# Sequence edits in a 76-residue minibinder against a DUF4398 domain-containing protein from Marinobacterium

## Sequences and site

Target, the DUF4398 domain-containing protein: MPRNLLAAPLLLSLLGCQIPDALQPIASNRGPACYVSNDALAGLLLQQQRYLNQSDQARRQQLAQVIKSNDKALEALLLTSPMASAEQFDQGRSLLTSLPLYPSADCTADRYLDIQKSQLEPRQQQLTLIQQQSARIQQQNAQISELKRKIEALTDLEQEITRQRKDL

Binder, starting design: MKERIIEEASKVFKDDPEALERLEALIQQLQNSENKQEALEAIIEFLVKNPKKGSPKTRKDILEFLILIRFYMMNF

The binding effects described here were computed from predicted structures; none was measured, and whether any of these designs binds in reality is unknown.

The site lies on two helical stretches of the target. The first, from Leu41 to Asn53, offers greasy side chains (Leu41, Leu45, Leu46) beside polar and charged ones (Gln48, Gln49, Arg50, Asn53). The second, from Thr108 to Arg123, includes Arg111, Tyr112 and Gln116, with Ala105 in a loop just before it.

The starting binder met this surface with two helices. On helix 3, binder Ile44 packed on target Leu45, Leu46 and Gln49, Val48 packed on Ala42, and Glu41 and Glu45 formed salt bridges with Arg50. On helix 4, binder Lys60 hydrogen-bonded to the backbone of target Ala105, Glu64 paired with Arg111, and Leu63, Leu66, Ile67 and Arg70 packed between the target's two stretches. Each mutant below was compared with the reference, the best design up to that point.

## D15R + I44F + S55L

This mutant changed two loop residues, Asp15 and Ser55, neither in lasting contact with the target, and Ile44 of helix 3, which packed on target Leu45, Leu46 and Gln49. With D15R + I44F + S55L, the binder was predicted to bind the target far less tightly, and the starting design remained the reference. The model gave no reliable placement, so no new contacts can be read. Phenylalanine is bulkier than isoleucine and may have fitted poorly, but the three edits were not separated.

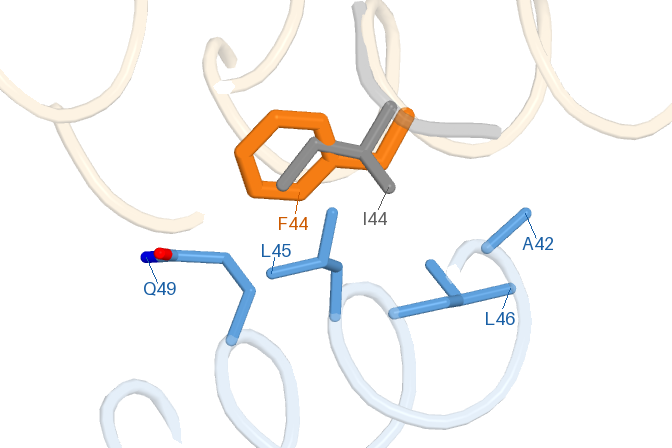
Binder I44F laid onto the starting design's pose, with the old side chain gray, the new one orange, and target Ala42, Leu45, Leu46 and Gln49 blue. Only one of the repeated predictions is pictured each time, with dashes for its possible hydrogen bonds; some don't hold up in repeat predictions, and the text doesn't count them.

## I44L + K60D + R70V

Ile44 was edited again, here with two helix 4 residues: Lys60, hydrogen-bonded to the backbone of target Ala105 and close to the like-charged Arg111, and Arg70, which packed on target Leu45, Gln48 and Tyr112 and hydrogen-bonded to Gln49. Introduced into the binder, I44L + K60D + R70V gave a predicted affinity that was severely compromised; the reference did not change. The binder's position could not be assigned with confidence. K60D reversed a charge and R70V removed a long polar side chain, and either could have contributed.

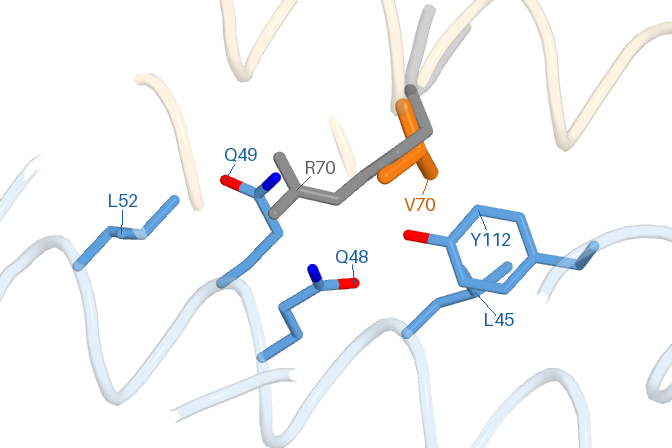
Binder R70V near target Leu45, Gln48, Gln49, Leu52 and Tyr112.

## R70T

Here Arg70 was edited alone, putting at stake its packing on target Leu45, Gln48 and Tyr112 and its hydrogen bond to Gln49. Annotation for R70T: strongly affinity-reducing, by prediction. The reference was kept. The mutant's pose was too uncertain to show what threonine touched. The much shorter side chain may have been unable to replace arginine's contacts in this sequence.

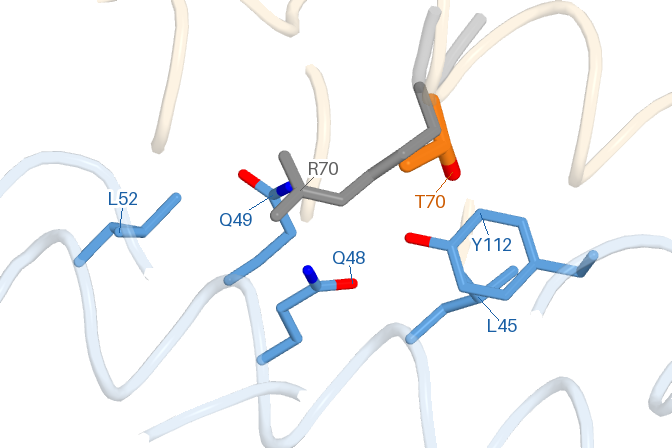
Binder R70T near target Leu45, Gln48, Gln49, Leu52 and Tyr112.

## L66Y

Leu66, on helix 4, packed on target Ala42 and Leu45. When L66Y was introduced, the modelled complex with the target was far weaker, and the edit was dropped. No dependable pose emerged, so tyrosine's contacts are unknown. A likely reason is size: the aromatic ring is larger than leucine and may not have fitted against this part of the target.

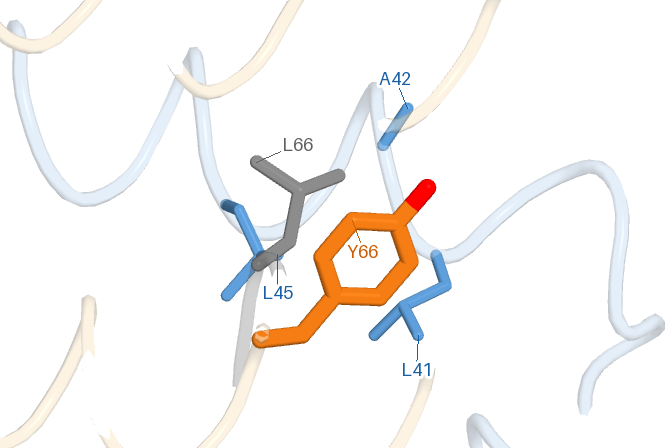
Binder L66Y near target Leu41, Ala42 and Leu45.

## Q37N + E38K + M74Q

Two of these edits fell on helix 3. Gln37 hydrogen-bonded to target Gln49 and, through its backbone, to Gln49 and Asn53; Glu38 only grazed Asn53. The third, Met74 on helix 4, had no lasting target contact. After Q37N + E38K + M74Q, the predicted affinity for the target was higher, and this mutant became the reference. Asn37 kept all of its predecessor's hydrogen bonds and Lys38 still only grazed Asn53, while Gln74 gained a hydrogen bond to target Gln116. That new polar contact may have helped, but no mutant tested the three edits separately.

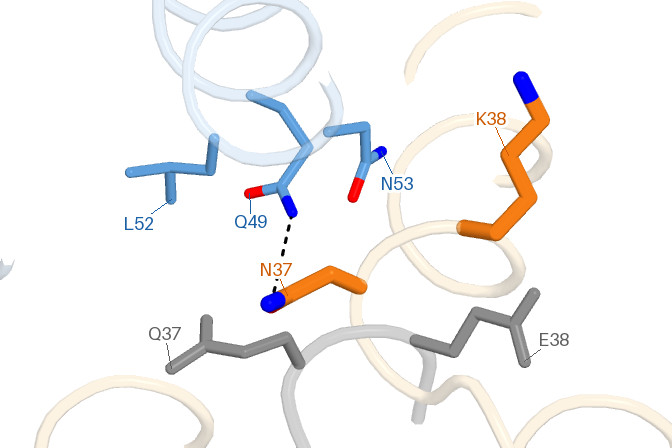
Binder Q37N and E38K near target Gln49, Leu52 and Asn53.

## E64V + I67D + F71Q

All three edits were on helix 4. Glu64 hydrogen-bonded to target Thr108 and formed a salt bridge with Arg111, Ile67 packed on Leu41, Thr108 and Tyr112, and Phe71 made slight contact with Gln119. With E64V + I67D + F71Q, the binder was expected to bind the target far less tightly, so the reference stood. The model did not settle on a placement. The edits removed a negative charge facing an arginine and put another into a greasy contact, which may explain the drop, though their shares cannot be divided.

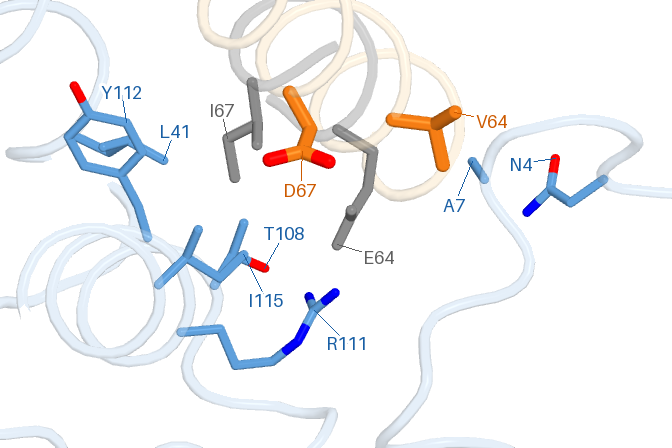
Binder E64V and I67D laid onto the earlier design's pose, near target residues including Leu41, Thr108, Arg111, Tyr112 and Ile115.

## F71D

Phe71 was next edited alone; in the reference it had only a slight contact with target Gln119. Introduced into the binder, F71D gave a computed affinity that was severely compromised, and the edit was not kept. Again, the interface could not be modelled reliably. The lost contact was too small to explain so large an effect, but a charged side chain may be poorly tolerated at this position.

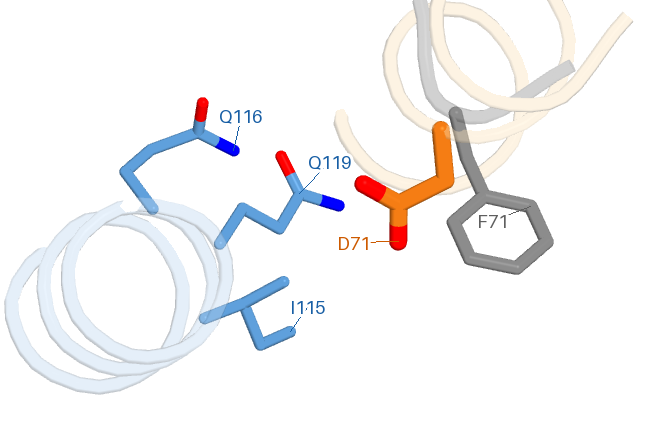
Binder F71D near target Ile115, Gln116 and Gln119.

## V48I

Val48, on helix 3, packed on target Ala42. Annotation for V48I: affinity-neutral, by prediction. The reference kept valine. Ile48 still packed on Ala42 and also reached target Leu46, while binder Arg70 gained a hydrogen bond to Gln48. The two side chains are similar in size and greasiness, which probably explains the small effect.

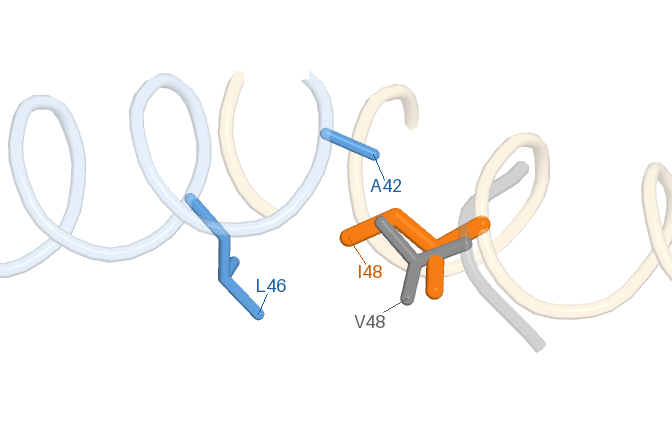
Binder V48I near target Ala42 and Leu46.

## E45A

Glu45, on helix 3, formed a salt bridge with target Arg50. When E45A was introduced, the modelled complex with the target was no different, and the reference was unchanged. Ala45 had only a faint contact with target Leu46, and binder Arg70 no longer packed on Leu45. Binder Glu41 also pairs with Arg50, which may be why the loss was tolerated.

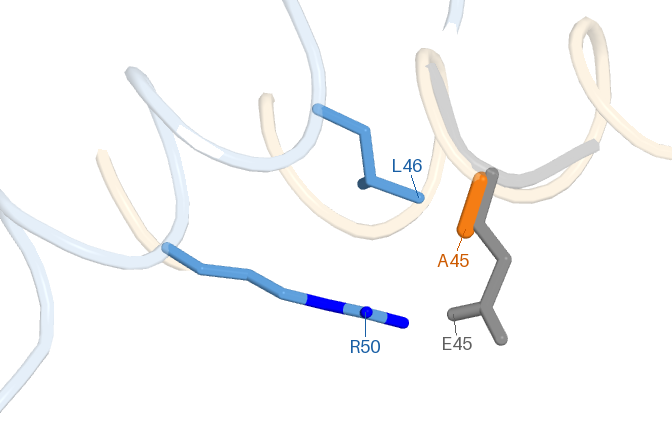
Binder E45A near target Leu46 and Arg50.

## R70Y

Arg70 at this stage packed on target Leu45, Gln48 and Tyr112. After R70Y, the predicted affinity for the target was lower, and arginine stayed in the reference. Tyr70 packed on the same three residues, but binder Gln74 lost its hydrogen bond to target Gln116. That loss may have contributed; the contacts of residue 70 itself do not explain the result.

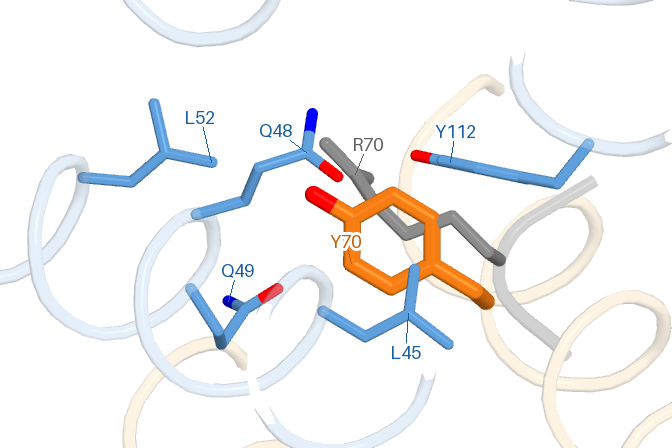
Binder R70Y near target Leu45, Gln48, Gln49, Leu52 and Tyr112.

## F71L

Phe71, one helical turn before the end of the contact region, still made only slight contact with target Gln119. With F71L, the binder was predicted to bind the target more tightly, and the mutant became the new reference. Leu71 packed on target Tyr112 and Ile115, and binder Gln74 gained a hydrogen bond to Gln119. The smaller greasy side chain probably suited these greasy neighbors better than the large ring had.

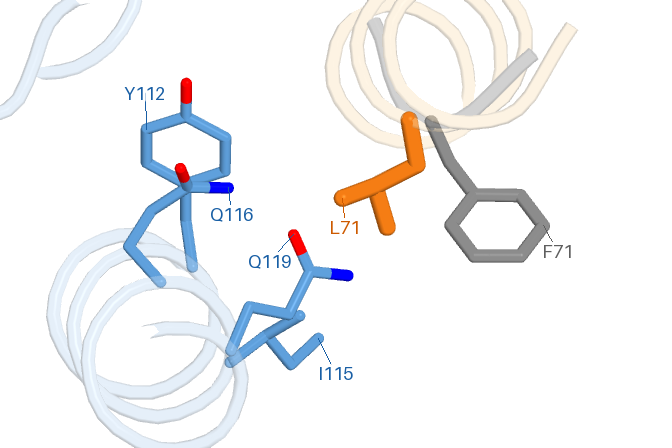
Binder F71L near target Tyr112, Ile115, Gln116 and Gln119.

## R70Y, beside Leu71

The same edit was repeated in the new reference, where Arg70 packed on target Leu45 and Tyr112. Introduced into the binder, R70Y gave a predicted affinity that was severely compromised, and it was again set aside. Tyr70 packed on Leu45, Gln48, Gln49 and Tyr112, more residues than arginine had. Binder Gln74 lost its hydrogen bond to Gln119, and Lys60 moved away from the like-charged Arg111. These changes do not readily account for so large a drop.

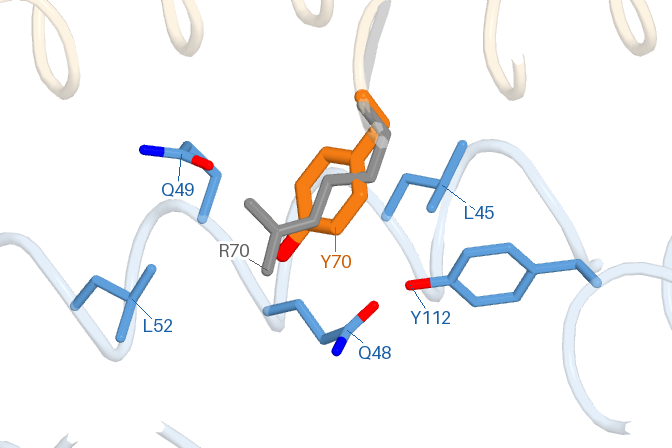
Binder R70Y, in the Leu71 background, near target Leu45, Gln48, Gln49, Leu52 and Tyr112.

## Q74K

Gln74, on helix 4, hydrogen-bonded to target Gln116 and Gln119. Annotation for Q74K: affinity-reducing, by prediction. Glutamine was retained. Lys74 kept the hydrogen bond to Gln119 but not the one to Gln116, and binder Arg70 stopped packing on Leu45. The lost hydrogen bond is a plausible cause.

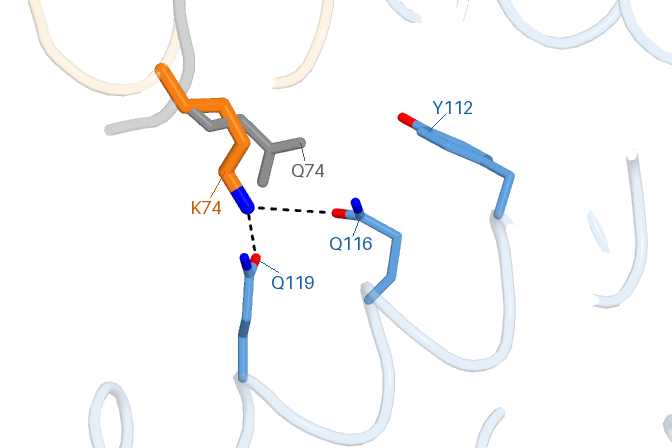
Binder Q74K near target Tyr112, Gln116 and Gln119.

## E45R

Glu45 was edited once more, this time reversing the charge that paired with target Arg50. When E45R was introduced, the computed complex with the target was no different, and the reference kept glutamate. Arg45 packed on target Leu46 but sat close to the like-charged Arg50. The new packing may have offset the unfavorable charge.

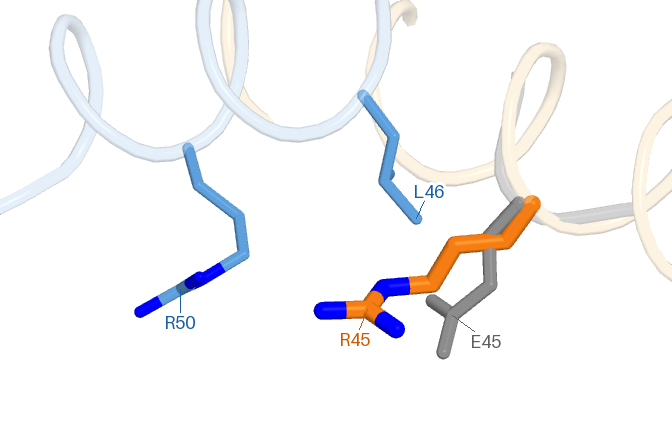
Binder E45R near target Leu46 and Arg50.

## R70W

Arg70, still packed on target Leu45 and Tyr112, was replaced by the largest aromatic residue. After R70W, the expected affinity for the target was far lower, and the edit was rejected. No trustworthy pose was obtained. Tryptophan's bulk may have been hard to accommodate here.

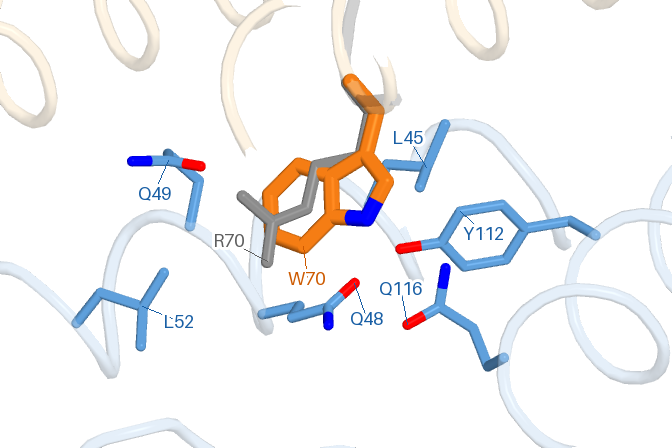
Binder R70W laid onto the earlier design's pose, near target residues including Leu45, Gln48, Gln49 and Tyr112.

## R70L

This edit gave the same position a greasy, non-aromatic side chain in place of the arginine on target Leu45 and Tyr112. With R70L, the binder was predicted to bind the target less tightly, and the reference held. Leu70 packed on Leu45 alone. Binder Glu45 gained packing on Leu46, but Glu41 lost its packing on Gln49, Ile44 on Leu45 and Leu66 on Ala42. This wider loss of packing probably outweighed the gain.

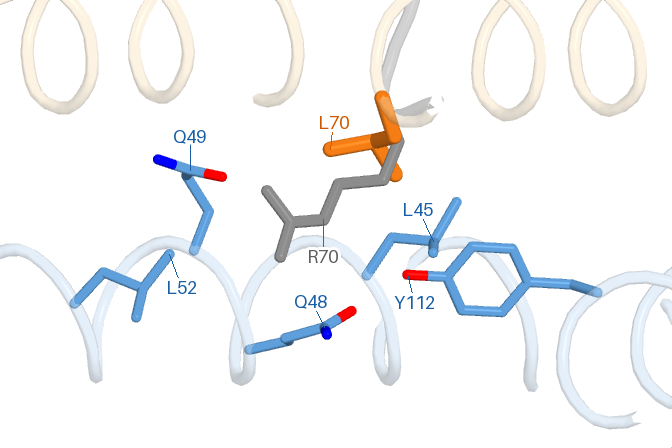
Binder R70L near target Leu45, Gln48, Gln49, Leu52 and Tyr112.

## R70T, beside Leu71

Threonine was tried again at position 70, now in a reference carrying Asn37, Lys38, Leu71 and Gln74. Introduced into the binder, R70T gave a predicted affinity that was improved, and the mutant became the reference. Thr70 kept arginine's packing on target Leu45 and Tyr112. Binder Asn37 newly packed on Leu52, and Gln74 exchanged its hydrogen bond to Gln119 for one to Tyr112. A short, polar side chain may fit here once its neighbors suit it, but which of the earlier edits made the difference was not tested.

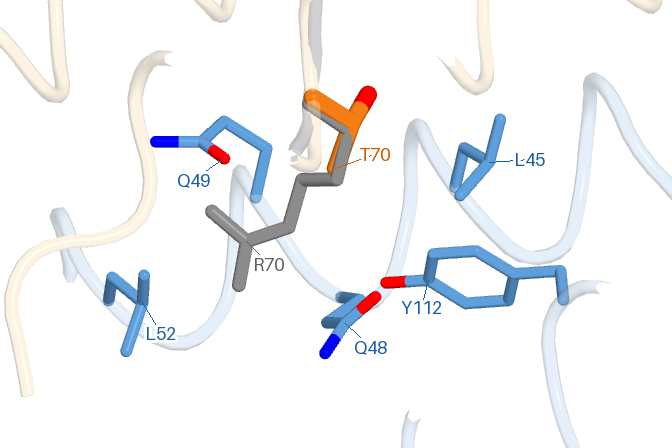
Binder R70T, in the Leu71 background, near target Leu45, Gln48, Gln49, Leu52 and Tyr112.

## L66G

Leu66 now packed on target Ala42 only. Annotation for L66G: affinity-enhancing, by prediction. The mutant became the reference. Gly66 had just a slight contact with target Leu45, but binder Leu63 now packed on Ala42 and Ile67 on Leu45. In exchange, Asn37 lost its side-chain hydrogen bond to Gln49, Ile44 its packing on Gln49 and Leu63 its packing on Asn38, while Lys49 came near the like-charged Arg50. Removing bulk at position 66 may have let its neighbors pack closer, which would also agree with the poor result for tyrosine.

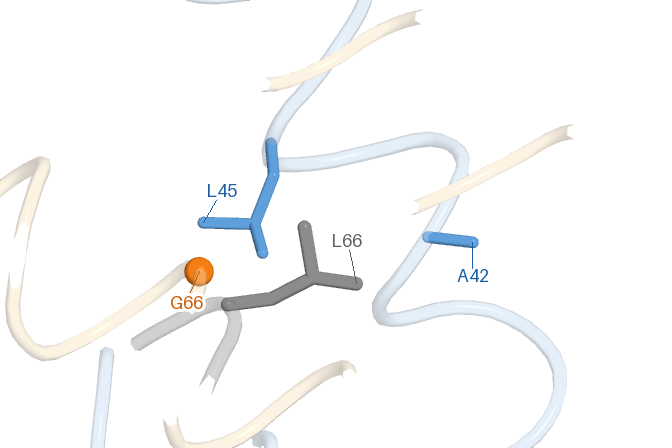
Binder L66G near target Ala42 and Leu45.

## The final design

The last reference was the best design overall, with a predicted affinity far better than the start's and a confidently modelled interface. It carries Q37N, E38K, L66G, R70T, F71L and M74Q.

Binder, final design: MKERIIEEASKVFKDDPEALERLEALIQQLQNSENKNKALEAIIEFLVKNPKKGSPKTRKDILEFGILITLYMQNF

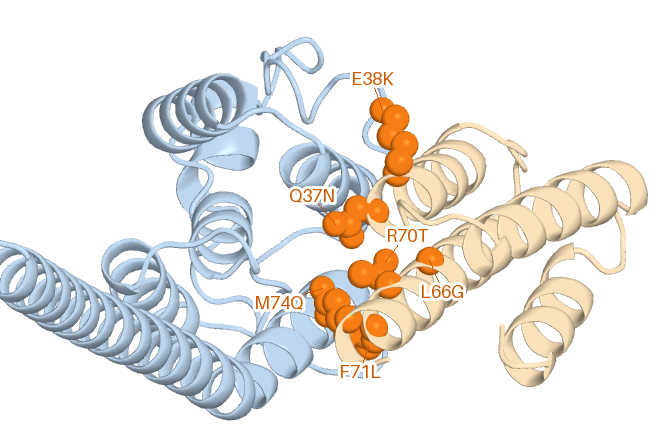
The whole final complex, with the target pale blue, the binder pale orange, and the side chains that differ from the start shown as orange spheres.

## What this target wants from a binder

The predictions favor a greasy core flanked by polar and charged contacts. In the final model, binder Ile44, Val48, Leu63, Ile67 and Leu71 supply the core, against target Leu41, Ala42, Leu45, Leu46, Tyr112 and Ile115. Leucine is favored at 71, where aspartate fared very badly. Valine and isoleucine appear interchangeable at 48. Keeping isoleucine at 44 and 67 is the cautious choice, since their replacements failed only in company with other edits.

Position 66 favors very little bulk: glycine helped and tyrosine hurt. Position 70 favors threonine, but only in the later background; tyrosine, tryptophan and leucine were all unfavorable there.

Around the core, Glu41 pairs with target Arg50 and Glu64 with Arg111, while Lys60 holds the backbone of Ala105. These contacts look worth keeping, though Glu41 was never varied and the other two only within groups. Glu45 seems dispensable. At 74 the predictions favor glutamine, a neutral hydrogen-bonding partner for target Gln116 and Arg123, over lysine. The benefit of Asn37 and Lys38 remains unproven, because they arrived together with Gln74.

The edits to avoid are a charge at 71, large aromatics at 66 or 70, and any assumption that a result at position 70 will hold in a different background.